# Minibinder mutations against a Paraglaciecola acyl-CoA synthetase

The target was an acyl-CoA synthetase from Paraglaciecola, possibly a single domain of it.

Target sequence: MTEFVHHAEILAVDKQQNSLDLQLLVPENLYYFQGHFPAAPVLPGVVLTHWVFEYITQYFGKSALEFQGLSALKFQIIIRPGYLLNLKLTQVNETKYSFSFSSAHGQHASGKVLFE

Starting minibinder: QGLSEEELREYAKEQAVGREAFKALKEEVSGDSPESKATIEFLETFVEMVENNEDVDFGFFEEEQQ

Computed backbone of the complex, before any changes:
């Protein structure tokens, strides 16, 4: 039995009133690398985006029940095991959150999450 | 890997959706609570957007930009 984890490791948290900056380590043993892909492991976008959803509910006190939609999703440079990511989450207004992932490798992903 | 343009496009969709990850996440969050159902709706909304190419932008290549 191989030990796998299901989340990035949060190394640093900087929460302001309308923003959250997280430093994340993408673990080598992340479960979602299984079968995706043997020669070139890549973090699936659905996993990455689900983490954002969880962080919004956790750090901004939004309920999952208030979810309304996603928009402006962008997936650019792929994320590999071991990457050190910077996530910037911004509450743009009462209903809209913007997220952006970056690293020393460049821009990886961005988008918007809408709540009631 | 030397991949065709069509193969690169298919990989970009697979990177974003990650069908095995999608199935696993749905199983992990499954439950009777309204919160579990709402999280499933989030996941399904994401996959629907990607599969229908609605408001989603991909790079054409999977290789690093640097």
């Amino acid at each position: 039995m191989t030990e796998f984890v299901h989340h990035a490791e949060i190394l640093a948290v900087d929460k302001q009133q309308n923003s959250l900056d997280l430093q994340l380590l993408v673990p080598e043993n992340l479960y979602y690398f299984q079968g995706h892909f043997p020669a070139a492991p890549v973090l699936p976008g659905v996993v990455l985006t689900h983490w954002v959803f969880e962080y919004i509910t956790q750090y901004f006190g939004k309920s999952a029940l208030e979810f309304q939609g996603l928009s402006a999703l962008k997936f650019q440079i792929i994320i590999r095991p071991g990457y050190l990511l910077n996530l910037k989450l911004t509450q743009v207004n009462e209903t809209k959150y913007s997220f952006s992932f970056s690293s020393a490798h460049g821009q990886h992903a961005s988008g918007k999450v809408l709540f009631e | 890997q030397g991949l065709s343009e069509e193969e690169l496009r298919e990989y970009a969709k697979e990177q974003a959706v990650g069908r095995e990850a999608f199935k696993a996440l749905k199983e992990e969050v499954s439950g009777d609570s309204p919160e579990s159902k709402a999280t499933i709706e989030f996941l399904e909304t994401f996959v629907e957007m990607v599969e229908n190419n609605e408001d989603v932008d991909f790079g054409f290549f999977e290789e690093e930009q640097q």

All structures and binding changes here come from a computer model's assessment of each variant, and none was measured.

## Helices 2 and 3 and the binder's strand

The first mutant combined F to M at position 42, D to E at 57, G to D at 59 and E to K at 62. Predicted binding to the target was higher. In helix 3, M42 kept the old ring's contacts with target H50, F53 and F67 but gave up T49 and L70. The longer E57 retained its backbone hydrogen bonds to target L73 and F75 and added a salt bridge to K74. D59 reached target Q76, while K62 only grazed I77. No single mutation could be credited, and all four were carried forward as the template, the best design so far.

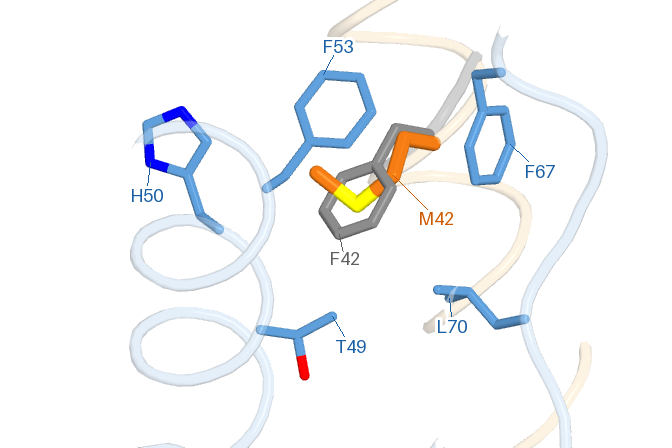
F to M at position 42 near target T49, H50, F53, F67 and L70, with the old side chain gray, the new one orange and target residues blue. Here and below, any dashes link polar atoms that lie close in one sampled model; the text follows the consensus of the predictions, so the two can differ.

With A to L at position 24 and V to A at 56, predicted affinity was reduced. In helix 2, L24 added target Y32 to the alanine's contact with Y31. On the strand, though, V56 had rested against target L73 and F75, and alanine hardly reached L73. The neighboring salt bridge to target K74 also vanished. Thinner hydrophobic cover along the strand may have outweighed the new contact.

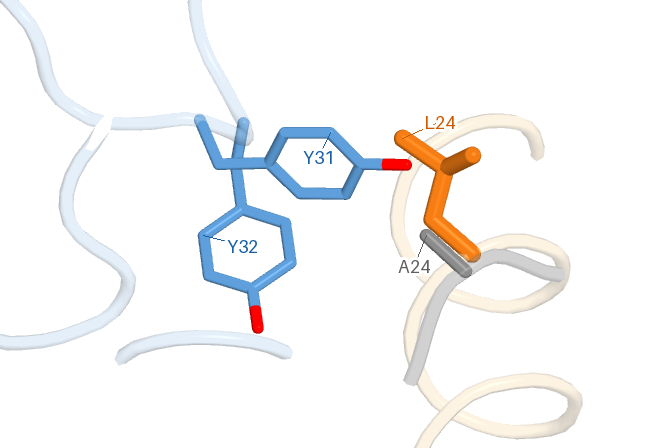
A to L at position 24, beside target Y31 and Y32.

The affinity predicted for E to A at position 35, L to K at 43, T to A at 45 and Q to Y at 65 fell far below the template's. K43 stayed against target H50 and gained a hydrogen bond to it, while A45 kept target F67 but lost L70. Positions 35 and 65 had little contact before or after. One possible cause was putting a charge where leucine had been, since a hydrogen bond may not repay the cost of shielding lysine from water.

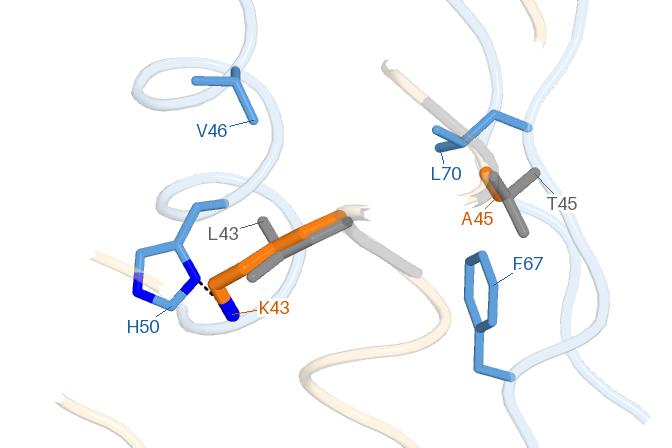
L to K at position 43 and T to A at 45, with target V46, H50, F67 and L70.

## Around the edges of the hydrophobic surface

For Q to Y at position 15, E to M at 35, T to M at 45 and D to L at 55, predicted binding was lower. Y15 added target H36 to its contacts with F37 and V42, M35 settled against target L65, and M45 traded target L70 for G69. Just before the strand, L55 could not make the aspartate's hydrogen bond to the backbone of target A72, and binder V56 lost target F75. The added bulk apparently did not compensate for a looser strand.

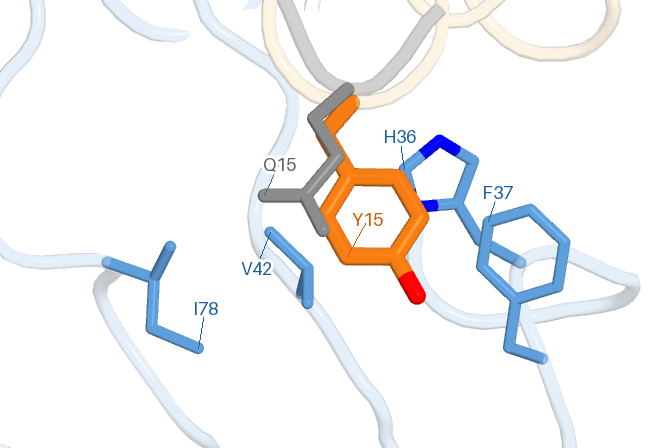
Q to Y at position 15, among target H36, F37, V42 and I78.

Computed affinity also dropped after E to I at position 28, M to L at 49, D to Y at 55 and F to M at 60. I28 still touched target H6 and Y32 but could no longer hydrogen-bond to them. L49 lost target L73, and M60 lost target F75. Y55 gave up the aspartate's contact with target S71 and its hydrogen bonds to A72 and L73. Every mutation removed something, so the cost could not be assigned to one.

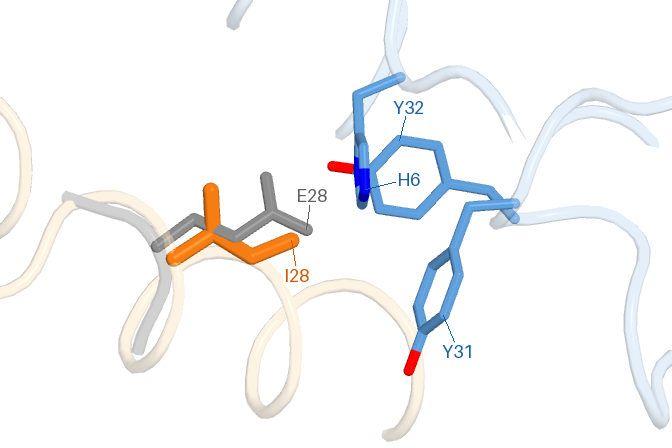
E to I at position 28, with target H6, Y31 and Y32.

G to D at position 18, F to Y at 46, V to A at 56 and E to L at 63 gave a predicted affinity that trailed the template's. D18 gained a hydrogen bond to target H36. Y46 kept the phenylalanine's contacts with target G45, V46, T49, L70, L73 and F75, and bonded to the backbone of V46. However, A56 again withdrew from the target's strand, L63 lost a salt bridge to target R80, and binder E14 and A16 lost hydrogen bonds to the backbone of target H36 and G45. The new polar contacts may have come at the expense of helix 1's fit.

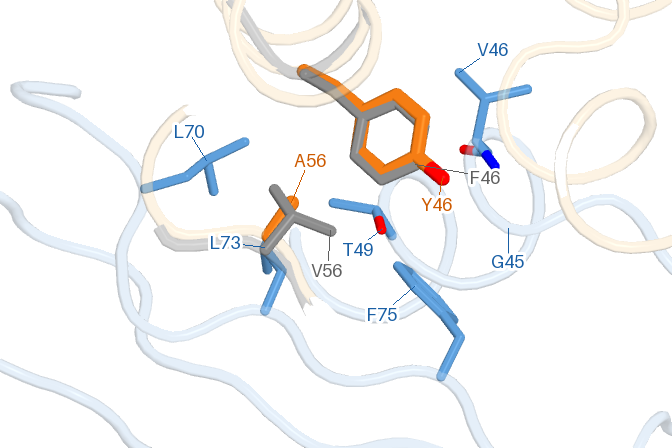
F to Y at position 46 and V to A at 56, with target G45, V46, T49, L70, L73 and F75.

For A to L at position 24 with E to L at 35, modelled binding was lower. L24 again spanned target Y31 and Y32. L35 leaned on target L65, which the glutamate had only brushed, while binder P34 lost that same partner. These contacts do not readily explain the decline. With V56 intact this time, the result cast some suspicion on L24 in the earlier mutant too.

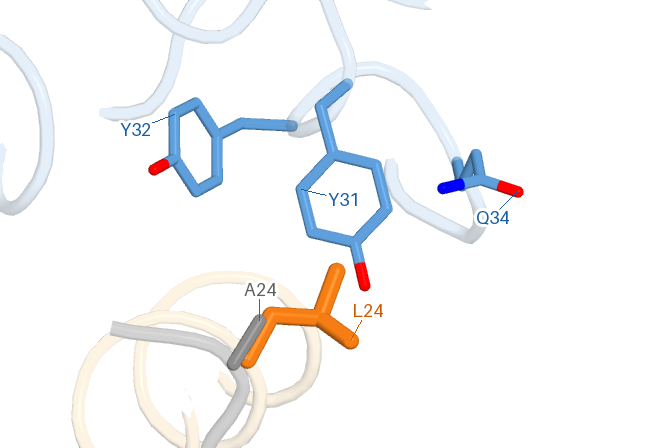
A to L at position 24, with target Y31, Y32 and Q34.

## The target's strand and the pocket beside it

After D to Y at position 59 and E to A at 63, predicted affinity was essentially unchanged. Y59 kept the backbone hydrogen bond to target F75 and the contact with Q76, and also lay against K74. The salt bridges from binder positions 57 and 63 to target K74 and R80 both disappeared. Either they mattered little, as is common for exposed ion pairs, or the tyrosine made up for them. The template stayed as it was.

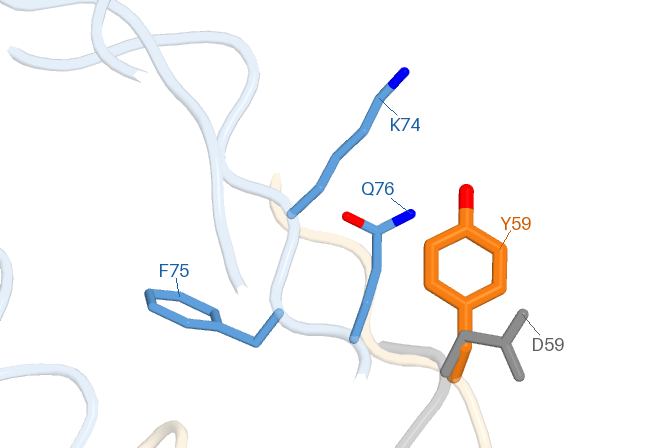
D to Y at position 59, alongside target K74, F75 and Q76.

The affinity expected from L to S at position 25 and E to A at 57 was below the template's. L25 had nestled among target Y32, V46, V47 and H50, a site that the small, polar serine left largely empty. Nearby, binder E28 lost its hydrogen bond to target H6. A57 kept its backbone bonds but no longer touched target K74. Since losing that salt bridge had just been tolerated, the missing leucine seemed the likelier cause.

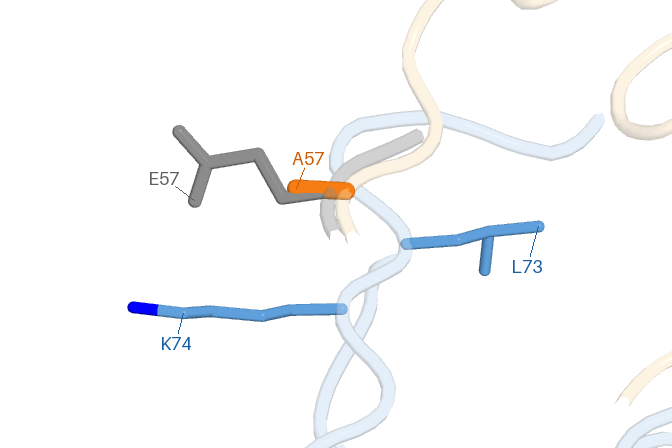
E to A at position 57, opposite target L73 and K74.

For F to L at position 46 and V to Y at 56, predicted binding was much lower. L46 kept target V46, T49 and F75 but fell short of G45, L70 and L73. Despite its size, Y56 lost target F75 and only skimmed L73. Both mutations thus uncovered the same hydrophobic patch, which probably suits the broad ring of binder F46 with a compact valine beside it.

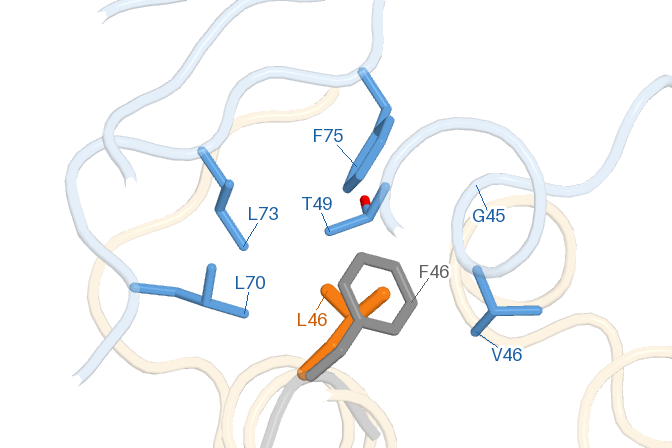
F to L at position 46, surrounded by target G45, V46, T49, L70, L73 and F75.

## Helix 1 and the contacts around target F37, F67 and F75

With Y to K at position 11 and Q to I at 15, predicted affinity improved. Neither Y11 nor K11 had a lasting target contact at this stage. I15 stayed against target F37 but lost V42, and the hydrogen bond to the backbone of target H36 passed from binder E14 to E20. Isoleucine may suit the aromatic F37 better than a polar amide does, though the contacts alone do not explain the gain. This mutant became the template.

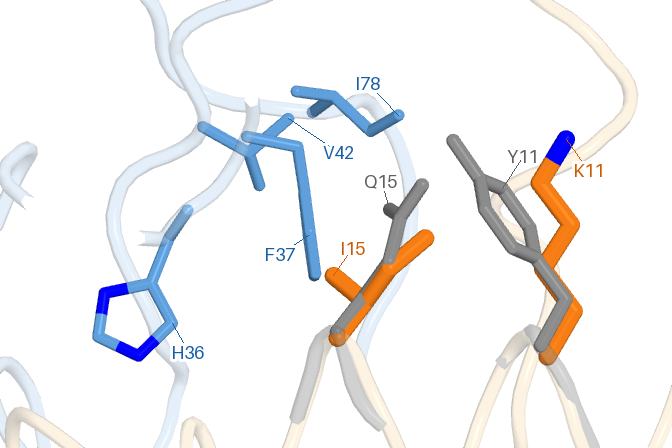
Q to I at position 15 and Y to K at 11, with target H36, F37, V42 and I78.

The computed affinity conferred by T to I at position 45 and E to R at 63 roughly equaled the template's. I45 had a fainter contact with target F67 than threonine did, and R63 lost a glancing touch on target I77. Both positions seemed to tolerate some change, and neither mutation was kept.

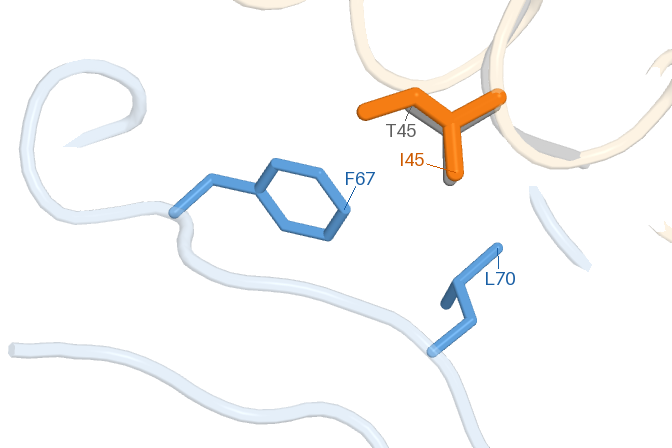
T to I at position 45, near target F67 and L70.

For E to N at position 14, A to G at 21, E to V at 35 and F to L at 46, predicted binding fell sharply. N14 exchanged its contact with target F37 for a hydrogen bond to the backbone of H36, while V35 remained peripheral. G21 lost the alanine's snug fit against target Y32 and P44, and glycine also tends to weaken helices. L46 again missed target G45 and L73. Both mutants carrying L46 had suffered large drops, which implicates the lost ring without isolating it.

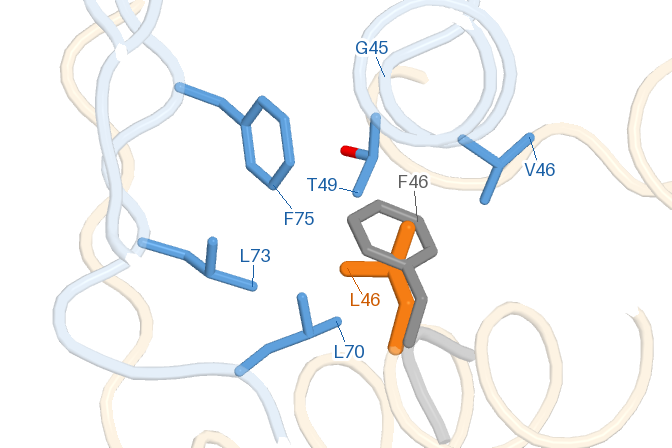
F to L at position 46, in the pocket of target G45, V46, T49, L70, L73 and F75.

Predicted affinity rose after R to P at position 19 and F to L at 58. P19 was as marginal a neighbor of target H36 as the arginine had been, and L58 preserved the contact with target F75. Elsewhere, binder I15 gained a backbone hydrogen bond to target G45, though V56 lost target F75. Proline often fits well at the start of a helix, so it may have steadied helix 2 and the turn before it. Both mutations entered the template.

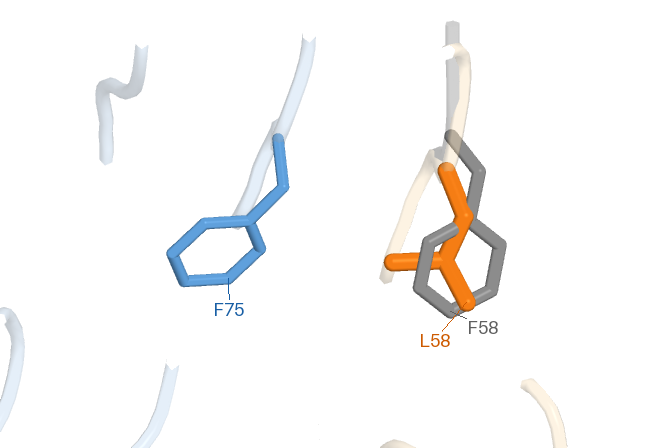
F to L at position 58, against target F75.

## Helix 2 and the end of helix 3

The affinity predicted for A to I at position 24, L to Q at 25, V to A at 29 and F to L at 60 lay far behind the template's. I24 added target Y32, A29 lost a faint contact with target H50, and L60 lost target I78. Q25 hydrogen-bonded to target H50 but no longer reached V46. Together with the serine mutant, this suggested that position 25 needs a substantial nonpolar side chain.

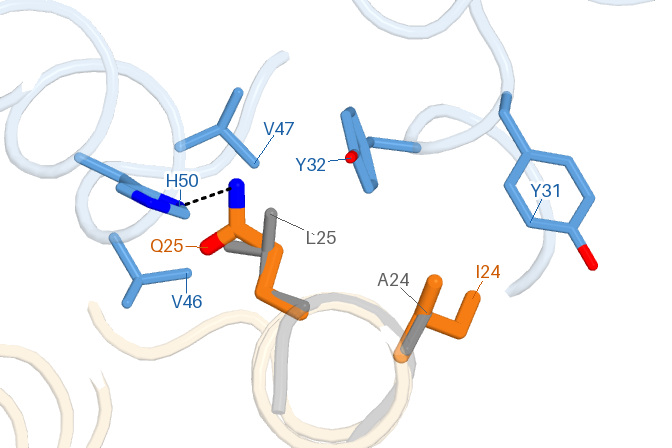
L to Q at position 25 and A to I at 24, with target Y31, Y32, V46, V47 and H50.

For P to L at position 19 and M to F at 49, modelled binding was lower. L19 remained on the fringe of target H36, and binder E14 lost target F37. Like leucine before it, F49 touched target L70 but not L73. Methionine's flexible, unbranched chain may be what lets it reach both, although losing the proline could also have contributed.

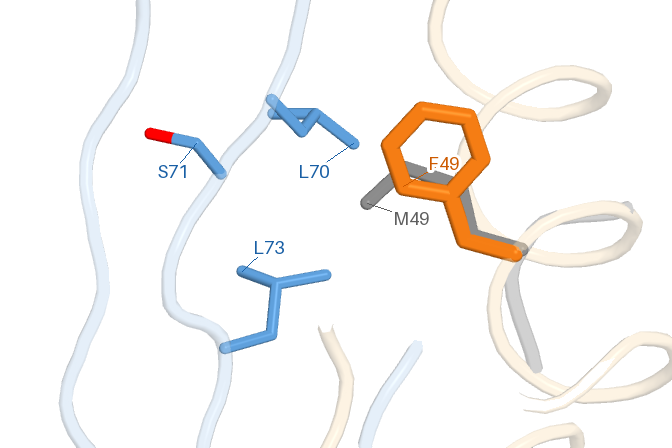
M to F at position 49, near target L70, S71 and L73.

After V to I at position 17 and E to K at 20, predicted affinity was about the same. I17 brushed target P44 as well as V46. K20 kept the hydrogen bond to the backbone of target H36 despite the reversed charge. The template was retained.

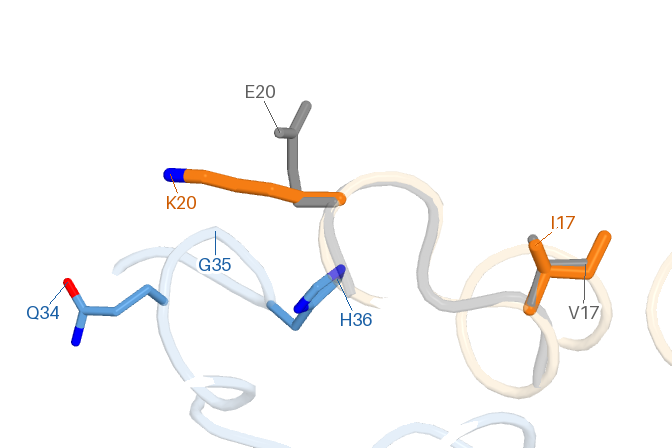
E to K at position 20 and V to I at 17, with target Q34, G35 and H36.

E to K at position 20 with E to L at 63 gave a predicted affinity level with the template's. K20 again held the bond to target H36, suggesting that charge matters little here. L63 gained a contact with target I77 where glutamate had none, while binder A24 lost target Y31. Neither mutation was adopted.

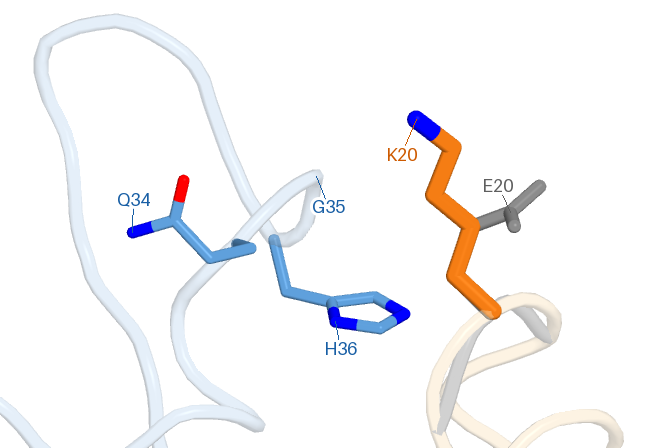
E to K at position 20, beside target Q34, G35 and H36.

## What this target wants from a binder

The best design was the template carrying K11, I15, P19, M42, E57, L58, D59 and K62. It was predicted to bind far better than the starting design, with a confidently modelled interface.

Final minibinder: QGLSEEELREKAKEIAVGPEAFKALKEEVSGDSPESKATIEMLETFVEMVENNEDVELDFFKEEQQ

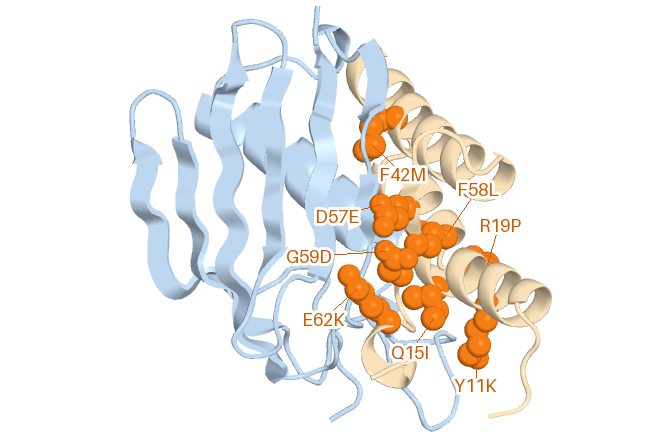
The final complex, with the target pale blue, the binder pale orange and side chains that differ from the start shown as orange spheres.

Mutations always came in groups, so preferences at single positions are inferences. The predictions favor a hydrophobic center built on binder F46, against target G45, V46, T49, L70, L73 and F75, and on L25, among target Y32, V46, V47 and H50. Around these, they favor flexible methionines at binder positions 42 and 49, leucine at 43, small alanines at 21 and 24, isoleucine at 15 against target F37, and proline at 19 to start helix 2.

They also favor a binder strand paired through its backbone with target L73 and F75, with nonpolar V56, L58 and F60 covering that edge. The polar side chains worth keeping appear to be binder D55, bonded to the backbone of target A72, and E28, bonded to target H6 and Y32. Binder positions 20, 59 and 63 look more forgiving.

The predictions argue against a smaller side chain at binder position 46, polar residues at 25 or 43, alanine or tyrosine at 56, and bulk at 24. An extra hydrogen bond or peripheral contact was no guarantee of better predicted binding, especially when existing packing was lost.